The target was the C-terminal region of a TonB protein from Roseivirga pacifica. Its binding site spanned a helix, neighbouring beta strands and the loops around them, and the binder was a nanobody of 125 residues.

Target sequence: MRLHIMFFLLVFIAASCKHSPPQTKNVRVHTSLPPHYPGGTAAWHNHVRSIIYRPKVDGRIYTGVVFLNFLVKTDSTVSDTQVVRGIHPTYDSLAVSILASSGPWVPATEKGQPVDARQAIRIVFPRLK

Starting binder: EVQLVESGGGLVQPGGSLRLSCAASGVDFDYFEMGWFRQAPGKGREFVATHIDEGYEYRTNYADSVKGRFTISRDNAGNSVYLQMNSLRAEDTAVYYCLFRDLSFITNPEFYLYWGQGTQVTVSS

This is the structural model for those sequences.
């Protein structure tokens, strides 16, 4: 019934040894992966949409884009968040809190090893129509 | 996840017209780019046109080689973009790829870039 075990192994071992090549299809050559959000684009926007709102400040509702820079650490946490370009302190704080409540993030890898890496992201407050 | 389906390619004579469509699924947010690149045999991918939704305004960009002949537009209700191609020339022969890019992610934007499978456009007498 399982006689392929005895003979099969010898044949494939020889074939494998034959290509002891640089096969560098090796992952480390083409994969330095960035930090990223689990579930990608869809999961990220579901998160943002569940929290985001437009505070009225001084009788006004603002539109625009908040640019954030932050560190994704090897322990999957977000740290050292900076507002690179904001629209208003209230909106900027909301954007930071949206990021702070996100996660856990997948850390960057470099040559197969987790590394701390910075990410830059935009939180948008679109026009009302 | 984001998925793209192109359609509308085919065989057409010089001077003719085609309309390409790209439907994106998994998109219910603002702040993205959708558009078209093309690849002729033996060449790299070449930018054709994009439609950019910045959440507070829209922009379009065209390659110089297609300005005045091609028009990109978006379905008002959905996440589809169209490329109207008029006055087609033999040099427009290529596989046309739809792209989608989530503009929320600034660093390593290629990680949040999605391509369709491509649709063949052939301009031949």
């Amino acid at each position: 019934m399982r006689l392929h075990i005895m003979f099969f192994l010898l044949v494939f071992i020889a074939a494998s040894c034959k290509h002891s090549p640089p096969q560098t299809k090796n992952v480390r050559v083409h994969t330095s992966l960035p930090p990223h959000y689990p579930g990608g684009t869809a999961a990220w926007h579901n998160h943002v949409r569940s929290i985001i709102y437009r505070p009225k400040v001084d009788g006004r509702i603002y539109t625009g884009v908040v640019f954030l820079n932050f560190l994704v650490k090897t322990d999957s946490t977000v740290s050292d968040t900076q507002v690179v370009r904001g629209i208003h302190p209230t909106y900027d704080s909301l954007a930071v809190s949206i990021l702070a409540s996100s996660g856990p993030w997948v850390p960057a890898t470099e040559k197969g090893q987790p590394v701390d890496a910075r990410q830059a992201i935009r939180i948008v407050f679109p026009r009302l129509k | 996840e984001v998925q793209l389906v192109e359609s509308g390619g085919g065989l057409v004579q010089p001077g003719g017209s085609l309309r390409l469509s790209c439907a994106a699924s998994g998109v219910d947010f603002d702040y993205f780019e959708m558009g078209w690149f093309r690849q002729a045999p033996g060449k790299g991918r070449e930018f054709v046109a994009t439609h950019i939704d910045e959440g507070y305004e829209y922009r379009t960009n065209y390659a110089d080689s297609v300005k005045g002949r091609f028009t990109i537009s978006r379905d008002n209700a959905g996440n589809s973009v169209y490329l109207q191609m008029n006055s087609l020339r033999a040099e427009d022969t290529a596989v046309y790829y739809c792209l989608f890019r989530d503009l929320s992610f600034i660093t390593n934007p290629e990680f949040y870039l999605y391509w369709g499978q491509g649709t063949q456009v052939t301009v031949s007498s």

All structures and outcomes here came from computer prediction and may not match real binding. Numbering runs sequentially along each chain, without an antibody scheme.

At the start, the binder's third variable loop, CDR3, paired its backbone with the target strand at A120 and R122 and touched the target helix at T41 and H45. CDR1 also reached that helix, while CDR2 met target R127. Each variant was made from the best design so far, the incumbent.

The form of the binder with D to N at position 102 was predicted to grip the target less tightly. In CDR3, D102 had hydrogen-bonded to target T41 and H45, whereas asparagine only rested against T41. The pose shifted, and binder S104 lost its own bond to H45. Since the two side chains are similar in size, the carboxylate probably mattered, and D102 stayed.

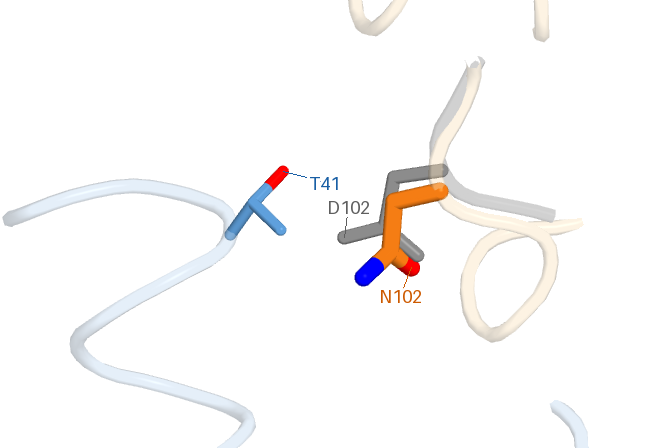
D to N at position 102 near target T41, with the old binder overlaid on the new pose, the old side chain gray, the new one orange and the target blue. Here and below, any dashes link polar atoms that lie close in one sampled model; only those that persist from model to model count as bonds in the text.

L to Y at position 99 versus the incumbent: predicted stronger. Leucine at the base of CDR3 had made no lasting contact, but tyrosine lay against target P22, and aromatic rings often pack well on proline. As the binder repositioned, its framework F37 met target P21 and P22, and its E33 hydrogen-bonded to target H19. This variant became the incumbent.

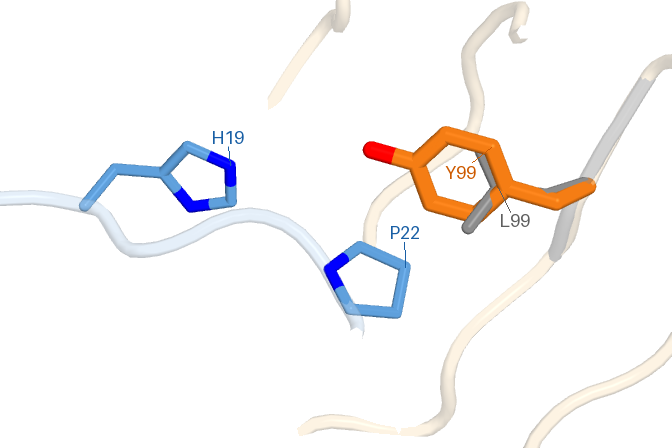
L to Y at position 99, overlaid in the new pose, with target H19 and P22.

If D to W at position 28 was introduced, binding was expected to weaken. This CDR1 residue traded a salt bridge with target R49 for packing and a backbone hydrogen bond there. Binder E33 and F37 lost the target's H19 to P22 stretch, suggesting that the large ring was accommodated at a cost elsewhere. The swap was dropped.

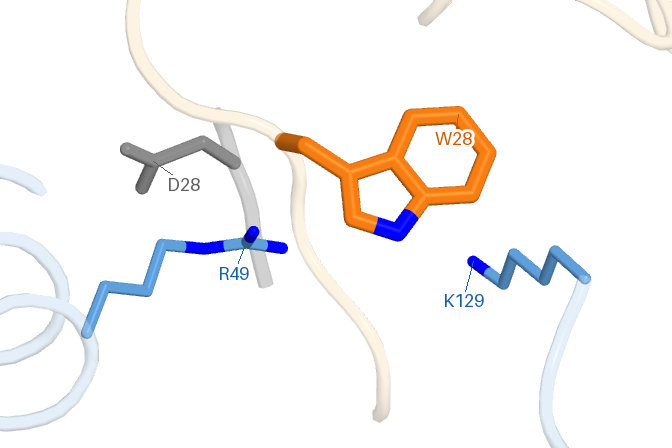
D to W at position 28, overlaid in the new pose, with target R49 and K129.

The form with D to Q at position 28 and F to H at position 29 was predicted to hold the target less tightly. Glutamine only grazed target R49, and the more polar histidine lost phenylalanine's packing on target T41 and H45. Binder E33 and F37 again let go. Either swap could have been responsible, and neither was kept.

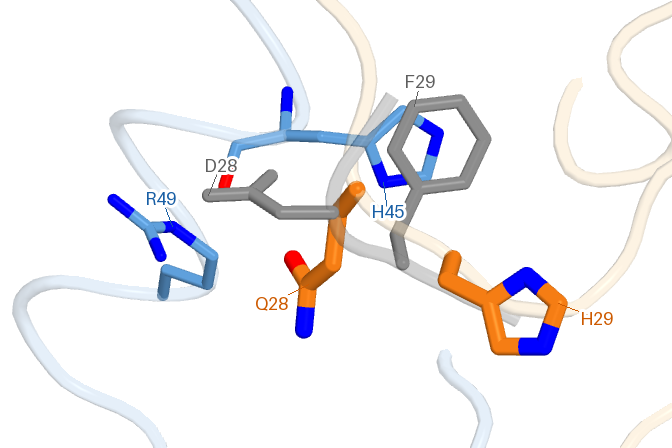
D to Q at position 28 and F to H at position 29, overlaid in the new pose, with target H45 and R49.

Against the incumbent, G to D at position 55 was computed to bind more strongly. Glycine in CDR2 had hardly reached target R127, while aspartate packed against V124, P126 and R127 and hydrogen-bonded to the R127 backbone. Binder E57 gained a salt bridge to that arginine, although binder Y56 stopped packing on it. An acidic side chain plausibly suited this basic end of the target, and it was carried forward.

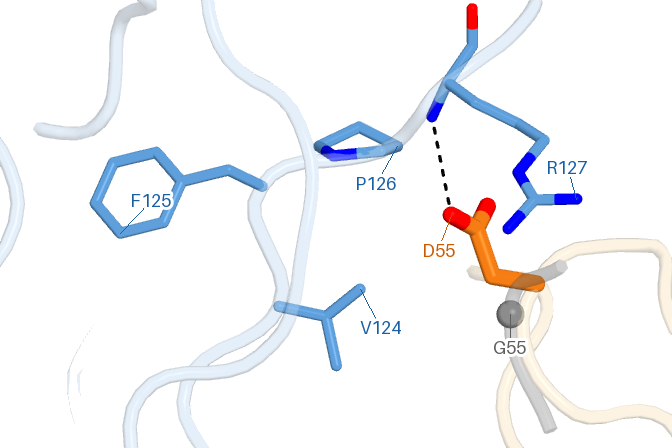
G to D at position 55 with target V124, F125, P126 and R127.

With I to Y at position 52 introduced, binding was expected to weaken sharply. The CDR2 isoleucine had leaned on target H19, but tyrosine found no stable partner. The pose moved, taking binder D55 off target V124 and P126. The ring may have been too bulky, and isoleucine remained.

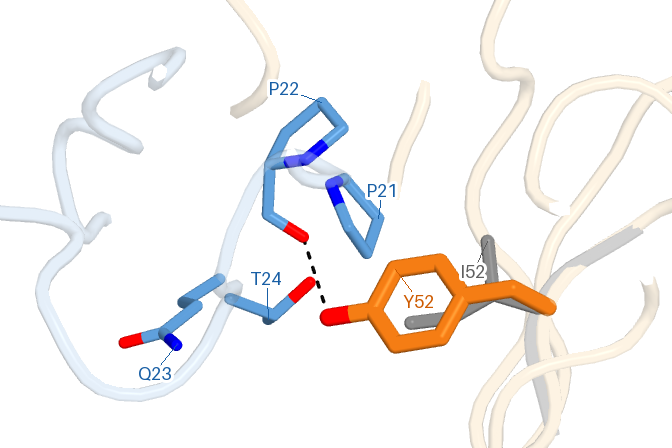
I to Y at position 52, overlaid in the new pose, with target P21, P22, Q23 and T24.

The binder with I to R at position 52 was predicted to grip less tightly. Packing on target H19 gave way to a positive charge near target R122, and binder D55 again lost contacts. Repulsion may have contributed, though both replacements pointed to a preference for something compact and nonpolar. The incumbent stood.

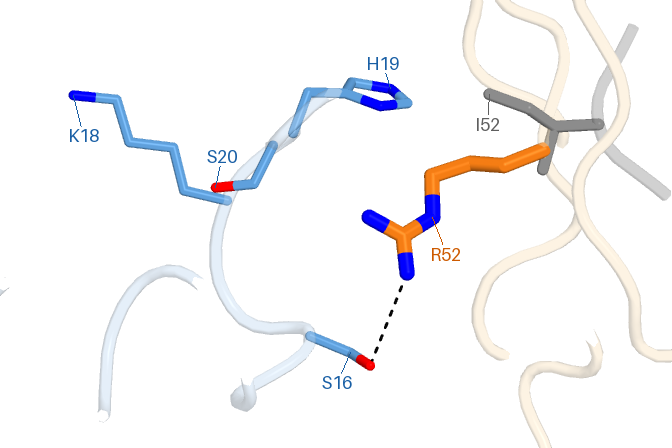
I to R at position 52 with target S16, K18, H19 and S20.

Y to R at position 56 plus S to W at position 104, versus the incumbent: predicted stronger. In CDR3, tryptophan gave up serine's hydrogen bond to target H45, kept the backbone pairing with R122, and covered W44, H45, V48, I123 and V124, a largely nonpolar patch between helix and strand. In CDR2, where tyrosine had only brushed target R127, arginine packed against it and bonded to its backbone despite their like charges. Burying the tryptophan was an attractive explanation, but the swaps arrived together. Both entered the incumbent.

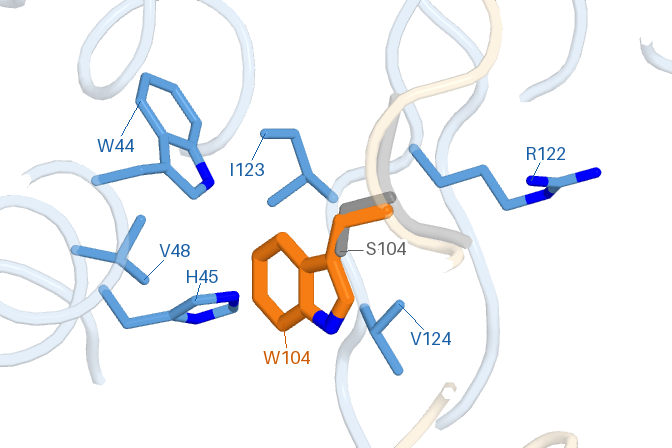
S to W at position 104 with target W44, H45, V48, R122, I123 and V124.

If R to F at position 56 was introduced, binding was expected to stay about the same. Phenylalanine spread over target T63 to V65, V124, P126 and R127, while both this residue and binder D55 lost hydrogen bonding to the R127 backbone. New packing seemingly offset lost polar contacts. R56 stayed, though it did not appear essential.

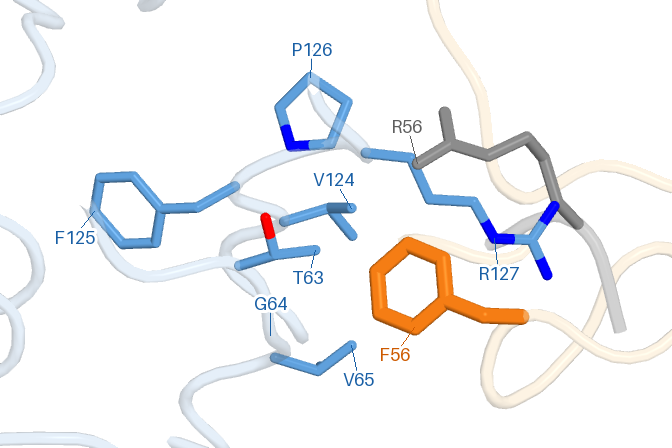
R to F at position 56, overlaid in the new pose, with target T63 to V65 and V124 to R127.

The form with D to S at position 28 and F to W at position 111 was predicted to grip just as tightly. Serine lost the salt bridge to target R49 and touched H45, while the CDR3 tryptophan sat on target P34 and H36 as phenylalanine had. Either the bridge was dispensable or one swap masked the other. Neither was adopted.

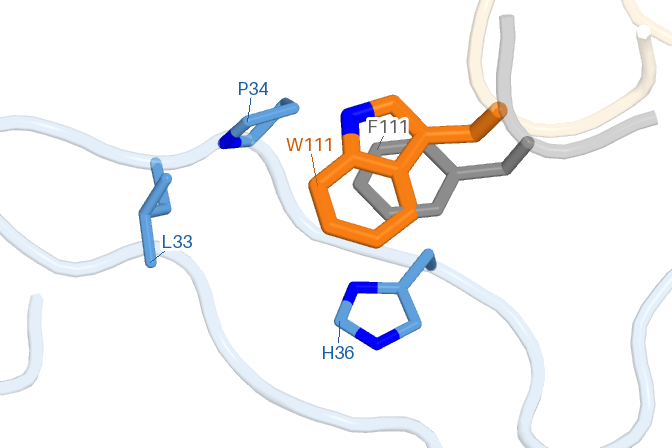
F to W at position 111 with target L33, P34 and H36.

F to H at position 111 versus the incumbent: equivalent in the prediction. The smaller ring kept target H36 but lost P34, and binder D55 lost a salt bridge it had been making with target R127. Neither contact seemed decisive, and F111 was retained.

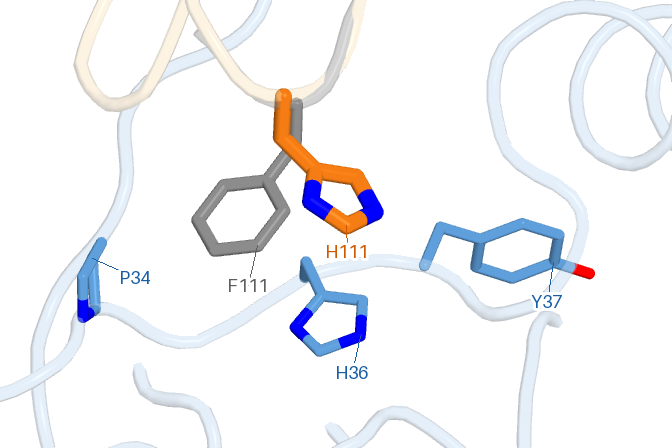
F to H at position 111 with target P34, H36 and Y37.

Once F to Y at position 105 was introduced, binding was expected to fall steeply. This CDR3 phenylalanine had nestled against target W44 and I121. Tyrosine kept I121 but left W44 for the target's Q119 and W105, and the shifted binder lost its F29 contacts with the helix. The added hydroxyl was probably hard to fit into a snug nonpolar site. The variant was discarded.

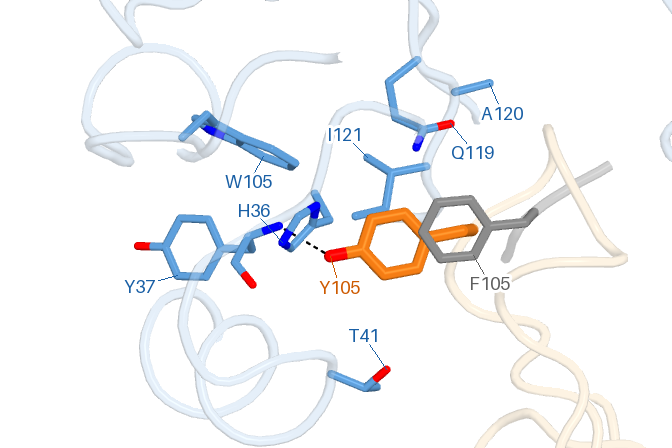
F to Y at binder position 105, overlaid in the new pose, with target residues including W105, Q119 and I121.

The form with E to Y at position 110 was modelled as gripping just as tightly. The CDR3 glutamate had scarcely met target P34, and tyrosine instead lay against target V27. That new contact brought no evident benefit, so E110 stayed.

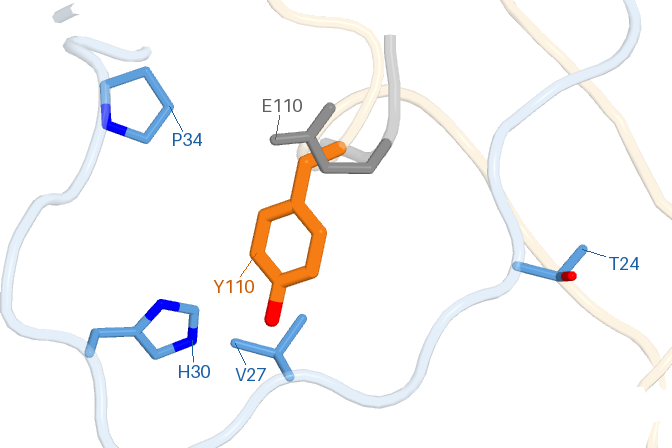
E to Y at position 110 with target T24, V27, H30 and P34.

Y to W at position 114 versus the incumbent: predicted weaker. At the end of CDR3, tyrosine had packed against target T41 and hydrogen-bonded to its side chain and backbone. Tryptophan made only glancing contact, and binder D28 lost its bridge to target R49. The missing hydroxyl was a likely cause, and the swap was set aside.

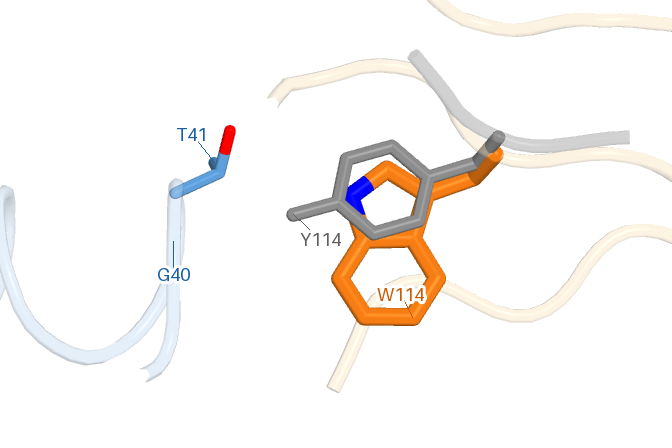
Y to W at position 114 with target G40 and T41.

If R to L at position 101 and F to T at position 111 were introduced, binding was expected to weaken greatly. In CDR3, arginine had bonded to the backbone of target S20 and rested on P22, and leucine did neither. Threonine kept only target H36, and the pose moved. Histidine at 111 had lost target P34 harmlessly, which cast suspicion on position 101, but removing the ring at 111 could also have mattered. Both swaps were dropped.

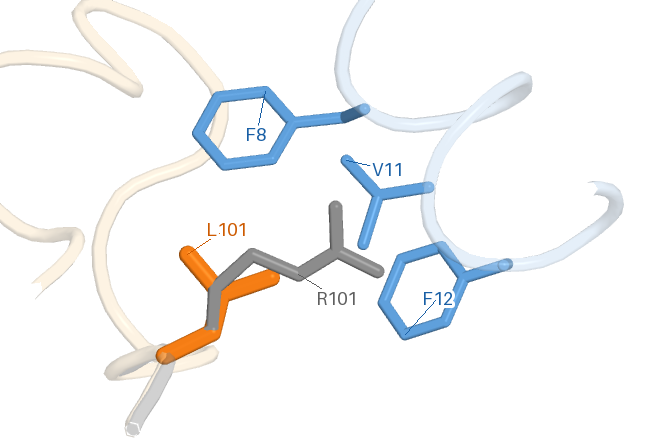
R to L at position 101, overlaid in the new pose, with target F8, V11 and F12.

The form with F to Q at position 105 and L to F at position 113 was predicted to grip far less tightly. These CDR3 residues had contacted the target at W44 and I121, and at P22, respectively. The variant could not be placed reliably, so no new contacts could explain the result. A polar group at 105 fitted the earlier trouble with tyrosine, but the swaps were not separated. Neither was kept.

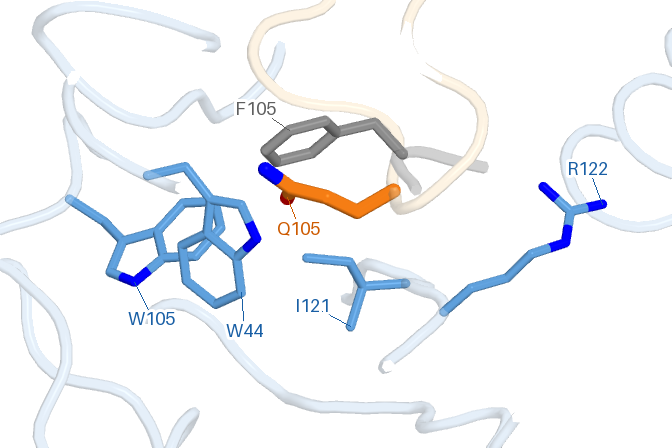
F to Q at binder position 105, with the variant laid onto the earlier pose beside target W44, W105, I121 and R122.

Compared with the incumbent, R to K at position 59 gave equivalent predicted binding. The CDR2 arginine had only skimmed target H19, and lysine made no persistent contact. Binder F37 and F47 slipped off the target's P21 and P22 pair, and the contacts did not explain why that cost so little. The incumbent was unchanged.

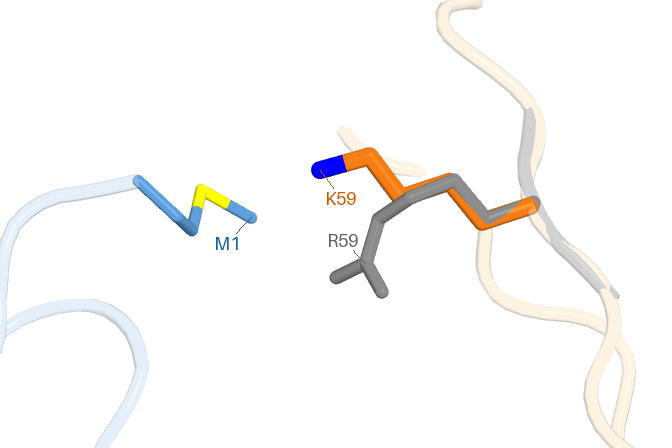
R to K at position 59, overlaid in the new pose, with target M1.

The best design overall carried L to Y at position 99, G to D at position 55, Y to R at position 56 and S to W at position 104. It was predicted to bind far better than the start, with a confidently modelled interface.

Final binder: EVQLVESGGGLVQPGGSLRLSCAASGVDFDYFEMGWFRQAPGKGREFVATHIDEDREYRTNYADSVKGRFTISRDNAGNSVYLQMNSLRAEDTAVYYCYFRDLWFITNPEFYLYWGQGTQVTVSS

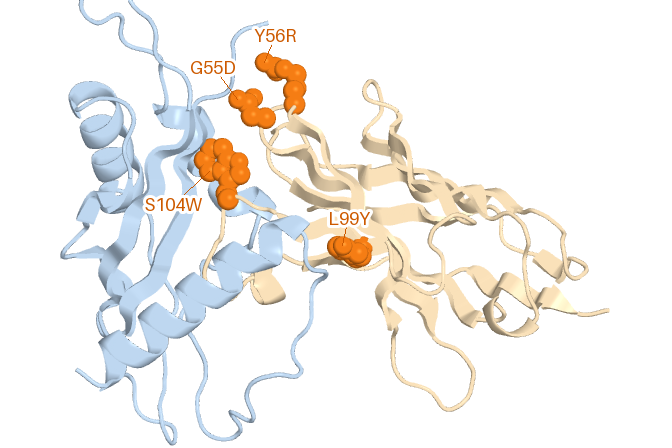
The whole final complex, with the target pale blue, the binder pale orange and the side chains that differ from the start as orange spheres.

The predictions favored a binder whose CDR3 paired with the target strand at A120 and R122 and set nonpolar side chains between that strand and the helix: phenylalanine at 105, the unvaried isoleucine at 106, and tryptophan at 104, which was tested only alongside a second swap. The target helix suited hydrogen-bonding partners, aspartate at binder position 102 and tyrosine at 114. The target's H19 to P22 stretch was best served by tyrosine at 99, a compact isoleucine at 52 and probably arginine at 101. Near target R127, aspartate at 55 was preferred to glycine, while 56 accepted arginine or phenylalanine.

Binder positions 59 and 110 tolerated the swaps tried, and 111 accepted other rings. The predictions argued against adding polarity at 105, neutralizing 102, placing large side chains at 52, putting tryptophan at 28 or 114, and giving up the CDR1 contacts at 28 and 29 together.